An arginine on a helix of our target, antibiotic biosynthesis monooxygenase, reaches both chains of an antibody Fv, forming hydrogen bonds to the backbone of each third CDR loop. We are going to compare variants of that antibody, each made from the current lead. Every structure here is modeled, so take every effect on binding as a prediction rather than a measurement.

Here is the target: MILEIATFDIKEQSQTAFIDAFQEAKLVVSKSKGFIGLEFQHCIEIPTKFVVLIQWETLEDHTIGFRESPLFTQWRAILSPHFQNPPIAEHFEIIDSL

And here is the starting design: VH: QVQLVQSGAEVKKPGASVKVSCKAFGYTSTGDSMHWVRQAPGQGLEWVGWIILYYGFTRYAQKFQGRVTMTRDTSISTAYMELSRLRSDDTAVYYCARVYYIDQPYFDSWGQGTMVTVSS VL: DIQMTQSPSSVSASVGDRVTIACQASQYIDDLLNWYQQRPGKAPQLLIYAASHLHSGVPSRFSGSGSGTDFTLTINSLQPEDFATYYCQQAYGTPLTFGGGTKLEIK

Backbone model:
């Protein structure tokens, strides 16, 4: 199981629109093979910063399966109009849990 | 700042194989991928494939599927590309290049290139 | 595969000129388009990523624009060091593909 953390830098005027757009986008990514779940978070200190935490069964389910699918096209089309800067996605293995 | 250093030039006969190395110096992350791109003399750039250094997962351009194998040795920060059943049209400079983020591949660091000459 | 058509294949220009290079994708690629400069005998170097974002250390006379299928690299006020070959590259899907290149030559 791999955790993706995607950090979004959103146009100042687009914050509400981005939150609304994400309601559609989350349904798109949820259809991808290996999708387990997600959390959508808004940074308290930086109003234009958002984070999506997505759990994947494997790294390849995200980086190949989703990334090379028509679902990725839909995801980008819904969200990319709101980006100020390109999002950054990083992947994490579980080391420990309580 | 990653620096990529490749192995030296090779001269091969048709039907042989070649294995090019690419050693990384500096910081690399689990998410880094190493790409291989070739350039025939006087021609443009052609993507060969990539490897995720930590996991060893690979993706090859269909043109090279079955002839190319990409591997790595993480203990010495080195990636390898092996191309088999060489033909004269495989004569090219082979570059390794690092991608900063897997899902937004832009090549921010390139090796110096390895000339592979295939001649009868 | 996503094909990248680059034009012109070559251009002659003088120091101080403005040059525009076009790149067209065979399908939608959003803004996932990169530009590289290659000087003779050297490896390519990243100029622009995500269609319009300058890589660290790239002079501001370089700019990129476009989204979807049509992209442009613009070089304002050419300098002697800008005479090189320029490549676009789509980052949308594998295989990653490059344009055929644009050789920028001194007039």
């Amino acid at each position: 199981m791999i955790l993706e953390i995607a950090t979004f830098d959103i146009k100042e005027q687009s914050q509400t629109a981005f939150i609304d757009a994400f309601q559609e986008a989350k349904l798109v990514v949820s259809k991808s093979k290996g999708f387990i779940g997600l959390e959508f978070q808004h940074c308290i200190e930086i109003p234009t910063k958002f984070v999506v935490l997505i759990q994947w069964e494997t790294l390849e389910d995200h980086t190949i399966g989703f990334r090379e699918s028509p679902l990725f096209t839909q995801w980008r089309a819904i969200l990319s109009p709101h980006f100020q800067n390109p999002p950054i996605a990083e992947h994490f293995e579980i080391i420990d849990s309580l | 700042q990653v620096q990529l250093v490749q192995s030296g030039a090779e001269v091969k006969k048709p039907g042989a194989s070649v294995k090019v190395s690419c050693k990384a110096f500096g910081y690399t992350s689990t998410g880094d991928s190493m790409h291989w791109v070739r350039q025939a003399p006087g021609q443009g750039l052609e993507w060969v494939g990539w490897i995720i250094l930590y996991y060893g997962f690979t993706r090859y351009a269909q043109k090279f599927q079955g002839r190319v194998t990409m591997t790595r040795d993480t203990s010495i920060s080195t990636a390898y590309m092996e191309l088999s059943r060489l033909r004269s049209d495989d004569t090219a400079v082979y570059y390794c290049a690092r991608v900063y983020y897997i899902d937004q591949p832009y090549f921010d660091s390139w090796g110096q290139g390895t000339m592979v000459t295939v001649s009868s | 595969d996503i094909q990248m058509t680059q034009s012109p294949s070559s251009v002659s220009a003088s120091v101080g000129d403005r040059v525009t290079i076009a790149c067209q994708a065979s399908q939608y690629i959003d803004d996932l388009l990169n530009w590289y400069q290659q000087r003779p005998g050297k490896a390519p170097q990243l100029l622009i990523y995500a269609a319009s974002h300058l890589h660290s250390g790239v002079p501001s006379r370089f700019s990129g624009s476009g989204s979807g299928t049509d992209f442009t690299l613009t070089i304002n006020s050419l300098q002697p060091e800008d005479f090189a070959t320029y490549y676009c590259q789509q980052a949308y899907g594998t295989p990653l593909t490059f344009g055929g290149g644009t050789k920028l030559e001194i007039k």

I label antibody residues HC for the heavy chain and LC for the light chain; all others belong to the target. Numbering runs sequentially along each chain, without an antibody scheme.

Our arginine is Arg67. To one side, CDR-H2 covers Leu59 and Ile64 and reaches Glu68 and Glu93. To the other, CDR-L1 meets Phe72 and Arg76, while CDR-L2 rests against the loop carrying Asn85 and Pro86.

We begin with HC p.Gln104Val in CDR-H3 and LC p.Ala50Met in CDR-L2. In their presence, predicted binding appears diminished. Originally, HC Gln104 just grazes Pro86 and Pro87, and LC Ala50 sits against Pro86. Methionine may crowd that loop, but the variant cannot be placed reliably, and either mutation could be responsible. We keep the starting design.

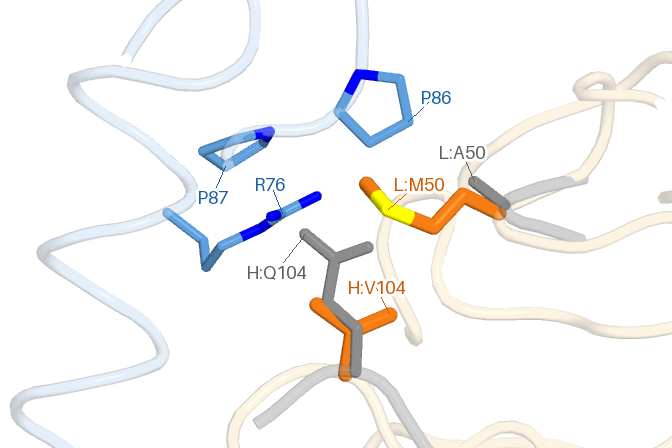
LC p.Ala50Met and HC p.Gln104Val, with old side chains in gray, new ones in orange, and target Arg76, Pro86 and Pro87 in blue. The close-ups each come from a single predicted structure, whose polar contacts are dashed; the text counts only contacts that most of the models share.

It seems that HC p.Tyr54Ala and HC p.Asp103Tyr, placed together in the current lead, are unfavorable to modeled binding. The first removes a CDR-H2 ring that leans on Glu93. The second replaces a CDR-H3 aspartate that makes a backbone hydrogen bond to Arg67 but lies near the like-charged Glu4. Without a dependable structure, I cannot divide the blame, and neither is kept.

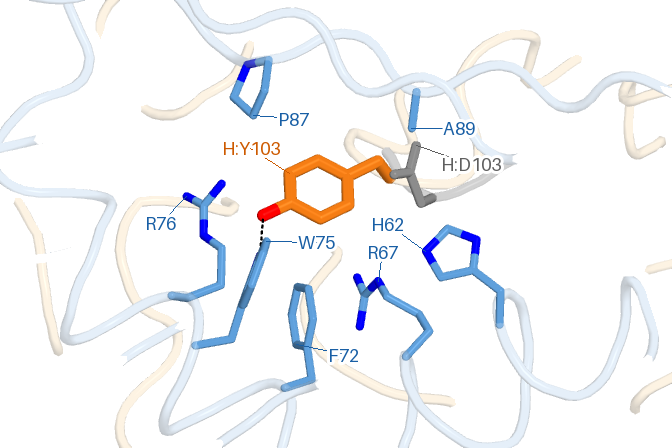
HC p.Asp103Tyr amid target residues including His62, Arg67, Phe72 and Trp75.

For HC p.Asp103His alone, predicted binding is much lower. You might expect that removing a negative charge near Glu4 would help, but any such relief is evidently outweighed. The variant's position on the target is uncertain, so the contacts cannot tell us why. The aspartate stays.

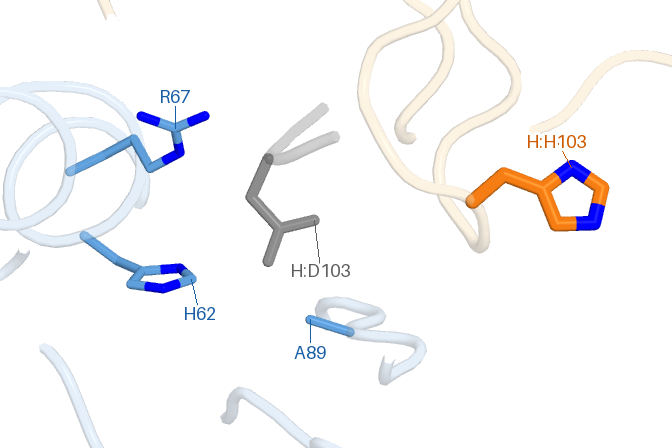
HC p.Asp103His laid onto the earlier design's pose, with target His62, Arg67 and Ala89.

In the presence of LC p.Ala50Arg, computed binding appears greatly diminished. A methyl group against Pro86 gives way to a long, positively charged side chain, and no trustworthy arrangement of the complex emerges. My inference is that space beside this loop is limited, and nearby Arg76 may add repulsion. We retain alanine.

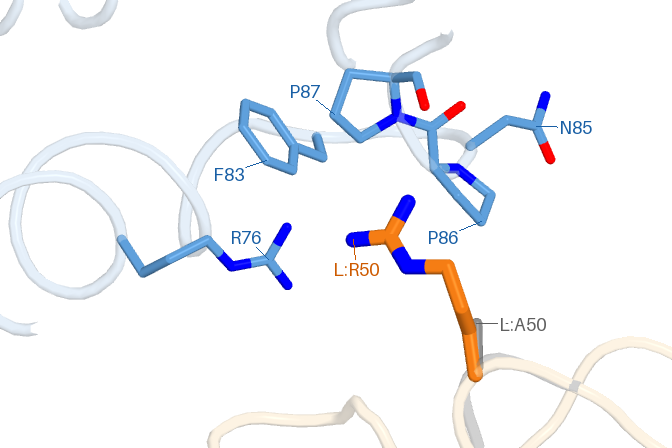
LC p.Ala50Arg laid onto the earlier design's pose, near target Arg76, Phe83, Asn85 and Pro86.

It seems that LC p.Tyr92Leu, in CDR-L3, is strongly favorable to predicted binding. Leucine preserves the backbone hydrogen bond to Arg67 and the contact with Phe72, while giving up tyrosine's hydrogen bond to Thr73. Elsewhere, HC Asp103 now lies against Arg67, and LC Tyr28 against Thr73. Perhaps removing the long, hydroxyl-tipped side chain lets neighboring loops settle closer. This becomes the current lead.

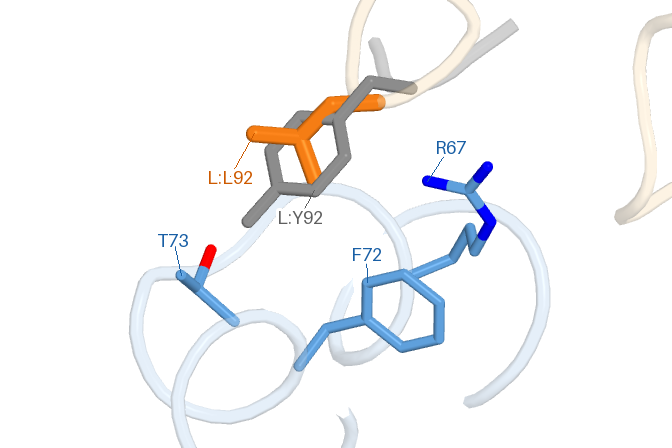
LC p.Tyr92Leu with target Arg67, Phe72 and Thr73.

For the CDR-L1 pair LC p.Tyr28Leu and LC p.Leu32Arg, modeled binding is much lower. In the lead, LC Tyr28 covers Thr73 and Ala77, and LC Leu32 nestles against Phe72 and Arg76. Putting a positive charge beside Arg76 is a plausible problem, but the variant has no reliable placement, and this step does not separate the mutations. Both are dropped.

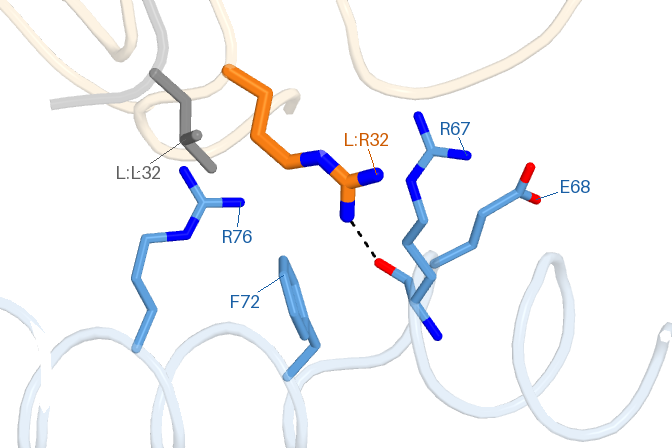
LC p.Leu32Arg with target Arg67, Glu68, Phe72 and Arg76.

In the presence of HC p.Phe57Lys, in CDR-H2, predicted binding appears essentially unaffected. Phenylalanine rests against Glu60, and lysine does the same, with no salt bridge appearing despite the opposite charges. Its hydrocarbon stem may simply stand in for the ring. The lead keeps phenylalanine.

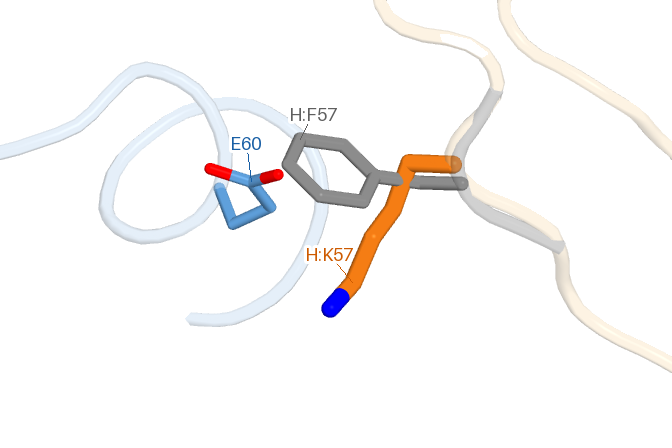
HC p.Phe57Lys beside target Glu60.

It seems that HC p.Val99Ala in CDR-H3, combined with LC p.His53Tyr in CDR-L2, is unfavorable to computed binding. HC position 99 makes no lasting target contact either way. The new tyrosine lies along Asn85 and Pro86, exchanging histidine's hydrogen bond to Asn85 for one to the Gln84 backbone. Meanwhile, packing is lost between HC Tyr54 and Glu93, and between HC Asp103 and Arg67. Those distant losses may outweigh a reasonable local fit, and we leave the pair behind.

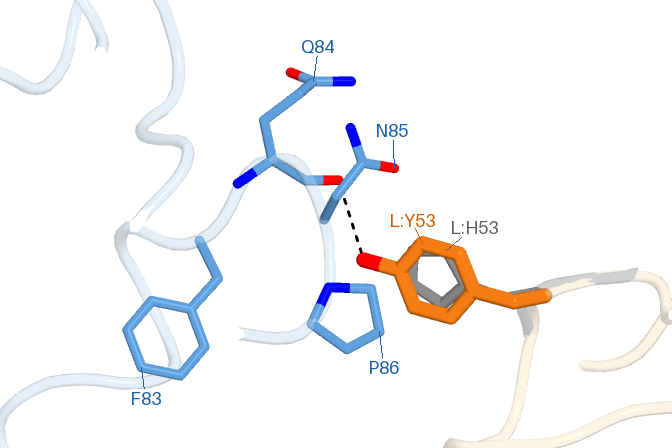
LC p.His53Tyr with target Phe83, Gln84, Asn85 and Pro86.

For LC p.Leu92Asn, predicted binding is about steady. The polar asparagine loses the contact with Phe72 but retains the backbone hydrogen bond to Arg67. That suggests the main chain matters more here than leucine's hydrophobic contact does. We continue with leucine.

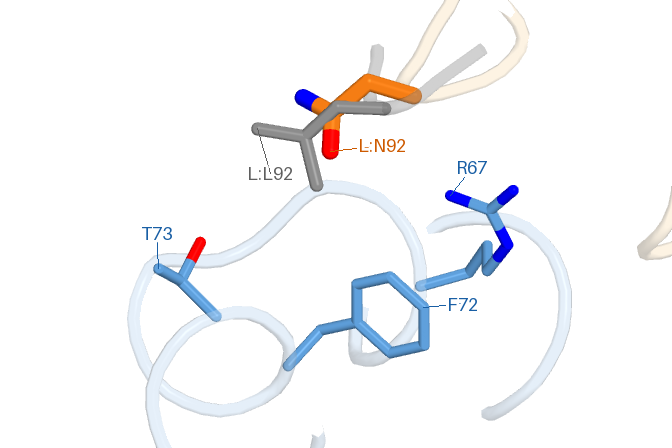
LC p.Leu92Asn with target Arg67, Phe72 and Thr73.

In the presence of LC p.Tyr28Val, modeled binding appears sharply diminished. Valine loses the ring's contacts with Thr73 and Ala77. Along the same loop, LC Asp30 stops packing against Arg76 and LC Leu32 leaves Phe72, although HC Tyr100 gains a hydrogen bond to Glu90. Valine branches close to the backbone, so it may disturb the shape of CDR-L1. Tyrosine remains.

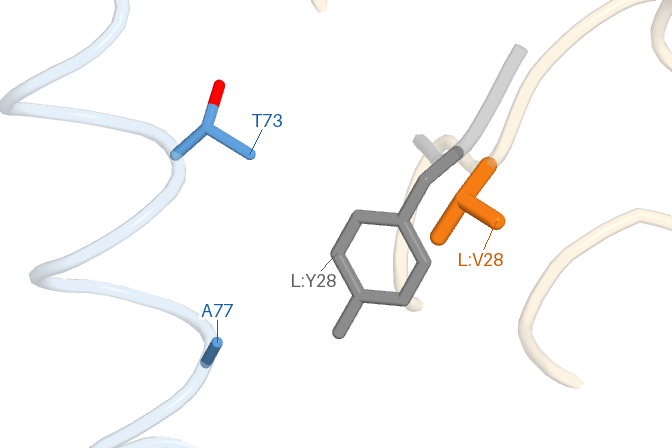
LC p.Tyr28Val with target Thr73 and Ala77.

It seems that HC p.Phe57Lys with LC p.Leu32Glu is strongly unfavorable to predicted binding. The lysine was neutral alone, so suspicion falls on the glutamate. The complex is too uncertain to read, but I infer that burying a charge where leucine met Phe72 and Arg76 costs more than attraction to that arginine returns. Neither goes forward.

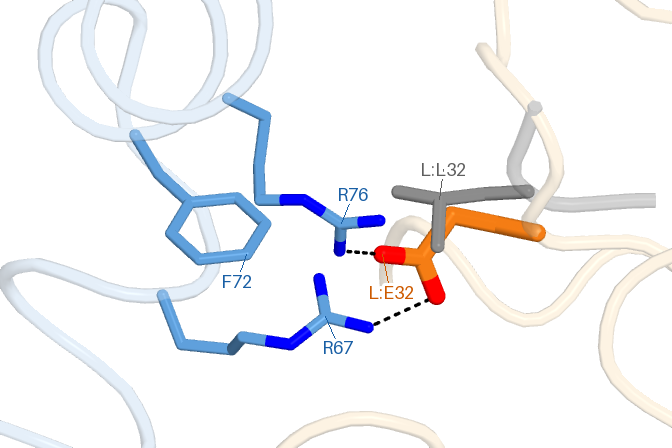
LC p.Leu32Glu with target Arg67, Phe72 and Arg76.

For HC p.Tyr54Arg and HC p.Tyr55Gly, neighbors in CDR-H2, computed binding is higher. Both tyrosines had hydrogen bonds to Glu93, and HC Tyr55 also touched Leu59. Now arginine forms a salt bridge with Glu93, glycine makes no persistent contact, and HC Ile52 and HC Phe57 close onto Ile64. Charge pairing and a more flexible loop could both contribute, so the credit belongs to the pair. Both enter the current lead.

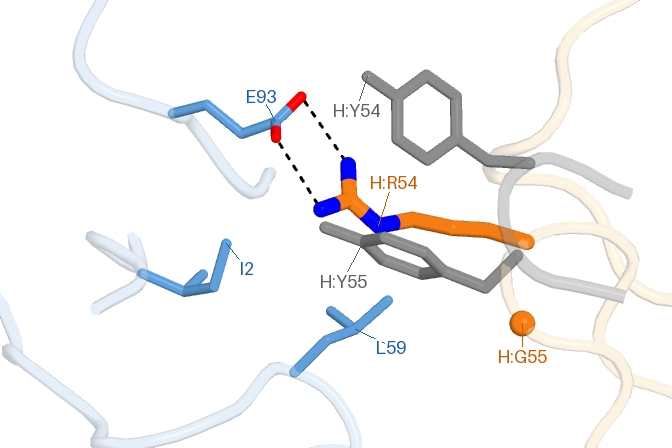
HC p.Tyr54Arg and HC p.Tyr55Gly with target Ile2, Leu59 and Glu93.

In the presence of HC p.Pro105Tyr, in CDR-H3, predicted binding appears enhanced. Proline only brushes Arg67, whereas tyrosine lies across Arg67 and Glu68 and hydrogen-bonds to the glutamate. LC Thr94 also gains packing and a backbone hydrogen bond with Glu68. A broad ring with a polar tip probably suits these residues, meeting both their hydrocarbon stems and a charged end. We carry this mutation forward.

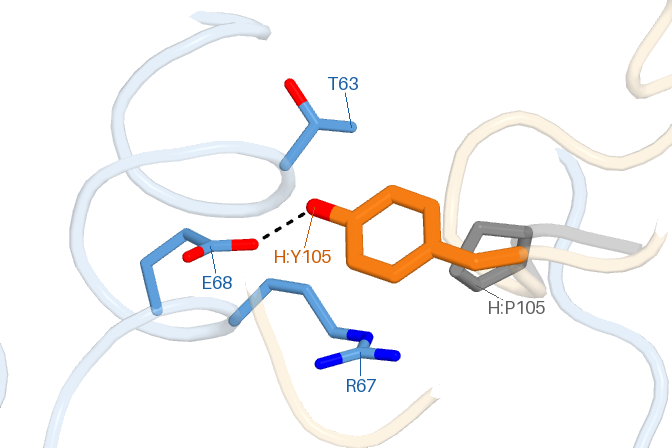
HC p.Pro105Tyr with target Thr63, Arg67 and Glu68.

It seems that HC p.Arg54Tyr and LC p.Leu92Phe, placed in this lead, are together inconsequential for modeled binding. Tyrosine swaps the Glu93 salt bridge for a hydrogen bond and adds contacts with Ile2 and Leu59. Phenylalanine keeps the backbone bond to Arg67 but touches Thr73 instead of Phe72. HC Arg59 loses its salt bridge to Glu68, and LC Tyr28 leaves Thr73. Gains and losses may cancel, and the lead stands.

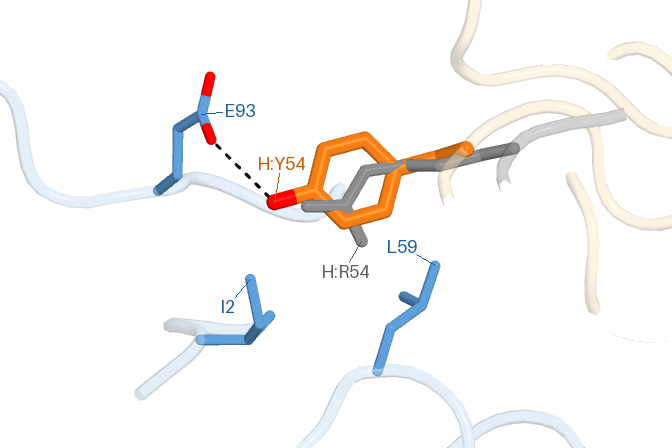
HC p.Arg54Tyr with target Ile2, Leu59 and Glu93.

For LC p.Asp30Gly in CDR-L1 and LC p.Ala91Val in CDR-L3, predicted binding is lower. Glycine forfeits a salt bridge to Arg76 and a hydrogen bond to Ser80, while valine preserves alanine's backbone bond to Arg67. HC Ile102 picks up Leu59 and His91, but HC Tyr105 loses its packing against Glu68. The missing aspartate is a likely cause, though this step does not isolate it. We adopt neither.

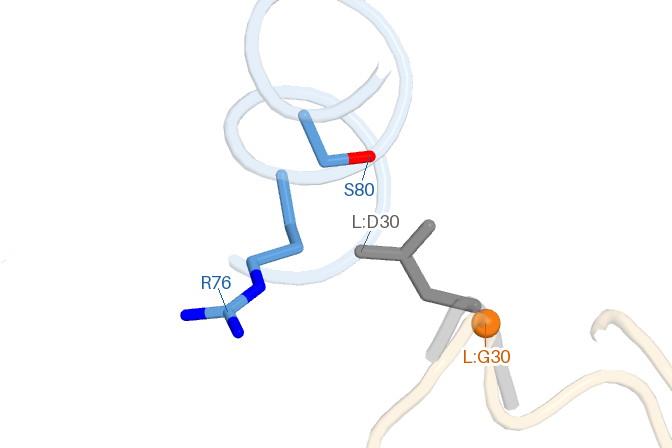
LC p.Asp30Gly with target Arg76 and Ser80.

In the presence of LC p.Ala50Trp, computed binding appears diminished. Tryptophan extends alanine's contact with Pro86 to Arg76 and Pro87, yet LC His53 loses its hydrogen bond to Asn85. The large ring may displace CDR-L2, which would fit the earlier methionine and arginine results. More contact need not mean a better fit, and alanine stays.

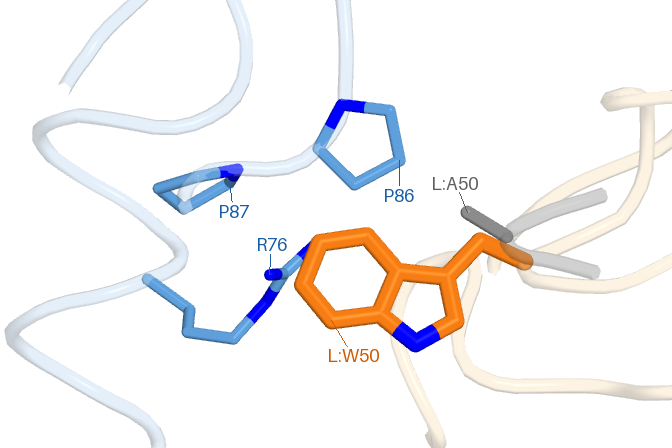
LC p.Ala50Trp with target Arg76, Pro86 and Pro87.

It seems that LC p.Tyr28Ala is inconsequential for predicted binding. The contact with Thr73 disappears, and alanine offers no replacement. So the earlier penalty for valine may reflect its branched shape more than the missing ring, although the lead has changed since then. We keep tyrosine.

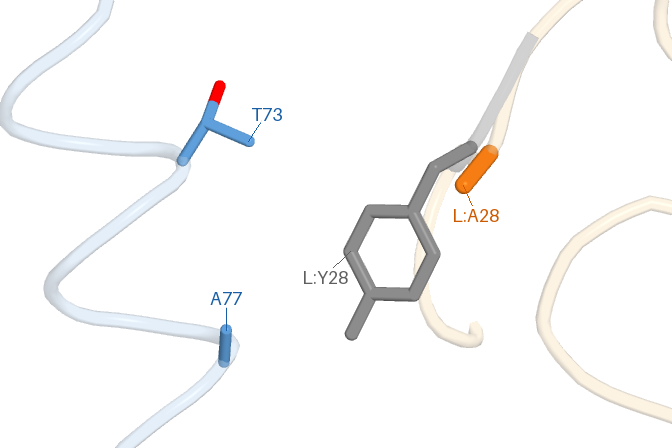
LC p.Tyr28Ala with target Thr73 and Ala77.

For HC p.Asp103Trp, modeled binding is roughly steady. Tryptophan retains the backbone bond and packing with Arg67, reaches Ile88 and Ala89, and hydrogen-bonds to the Ala89 backbone. In a possible trade-off, HC Gln104 loses its hydrogen bond to the Pro87 backbone. Since this large ring is tolerated, size alone cannot explain histidine's poor showing. The lead is unchanged.

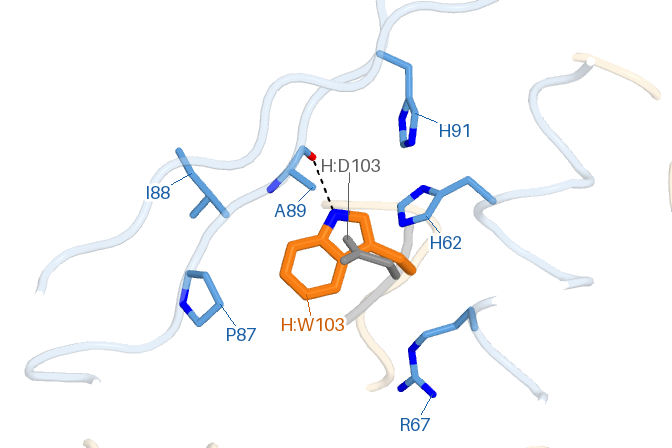
HC p.Asp103Trp among target residues including Arg67, Pro87, Ile88 and Ala89.

The best design overall, then, carries LC p.Tyr92Leu, HC p.Tyr54Arg, HC p.Tyr55Gly and HC p.Pro105Tyr. Its predicted binding ranks far above the start, and its interface is modeled with confidence.

Here is its sequence: VH: QVQLVQSGAEVKKPGASVKVSCKAFGYTSTGDSMHWVRQAPGQGLEWVGWIILRGGFTRYAQKFQGRVTMTRDTSISTAYMELSRLRSDDTAVYYCARVYYIDQYYFDSWGQGTMVTVSS VL: DIQMTQSPSSVSASVGDRVTIACQASQYIDDLLNWYQQRPGKAPQLLIYAASHLHSGVPSRFSGSGSGTDFTLTINSLQPEDFATYYCQQALGTPLTFGGGTKLEIK

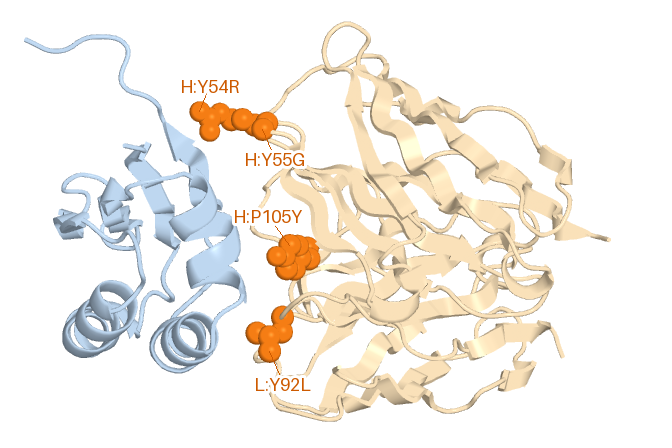
The whole final complex, with the target in pale blue, the antibody in pale orange, and side chains that differ from the start as orange spheres.

So what does this target want from a binder? At the center, the predictions favor holding Arg67 through the backbones of HC Asp103, LC Ala91 and LC Leu92, with a tyrosine at HC position 105 spanning Arg67 and Glu68. HC Arg59 and LC Thr94 also engage that glutamate. At LC position 92, they prefer leucine to tyrosine, and asparagine does about as well as leucine.

Around Phe72 and Arg76, they favor a hydrophobic LC Leu32, with the salt bridges left to LC Asp30 and LC Asp31. Against Pro86, they favor a small residue, LC Ala50. In CDR-H2, they favor HC Arg54 facing Glu93 in combination with HC Gly55, while hydrophobic side chains gather around Ile64.

They argue against bulk at LC position 50, valine at LC position 28 and histidine at HC position 103. On the less direct evidence of paired mutations, they also argue against either charge at LC position 32 and against removing the acid at LC position 30. Wherever a new side chain adds a contact, check what the rest of the modeled interface gives up in return.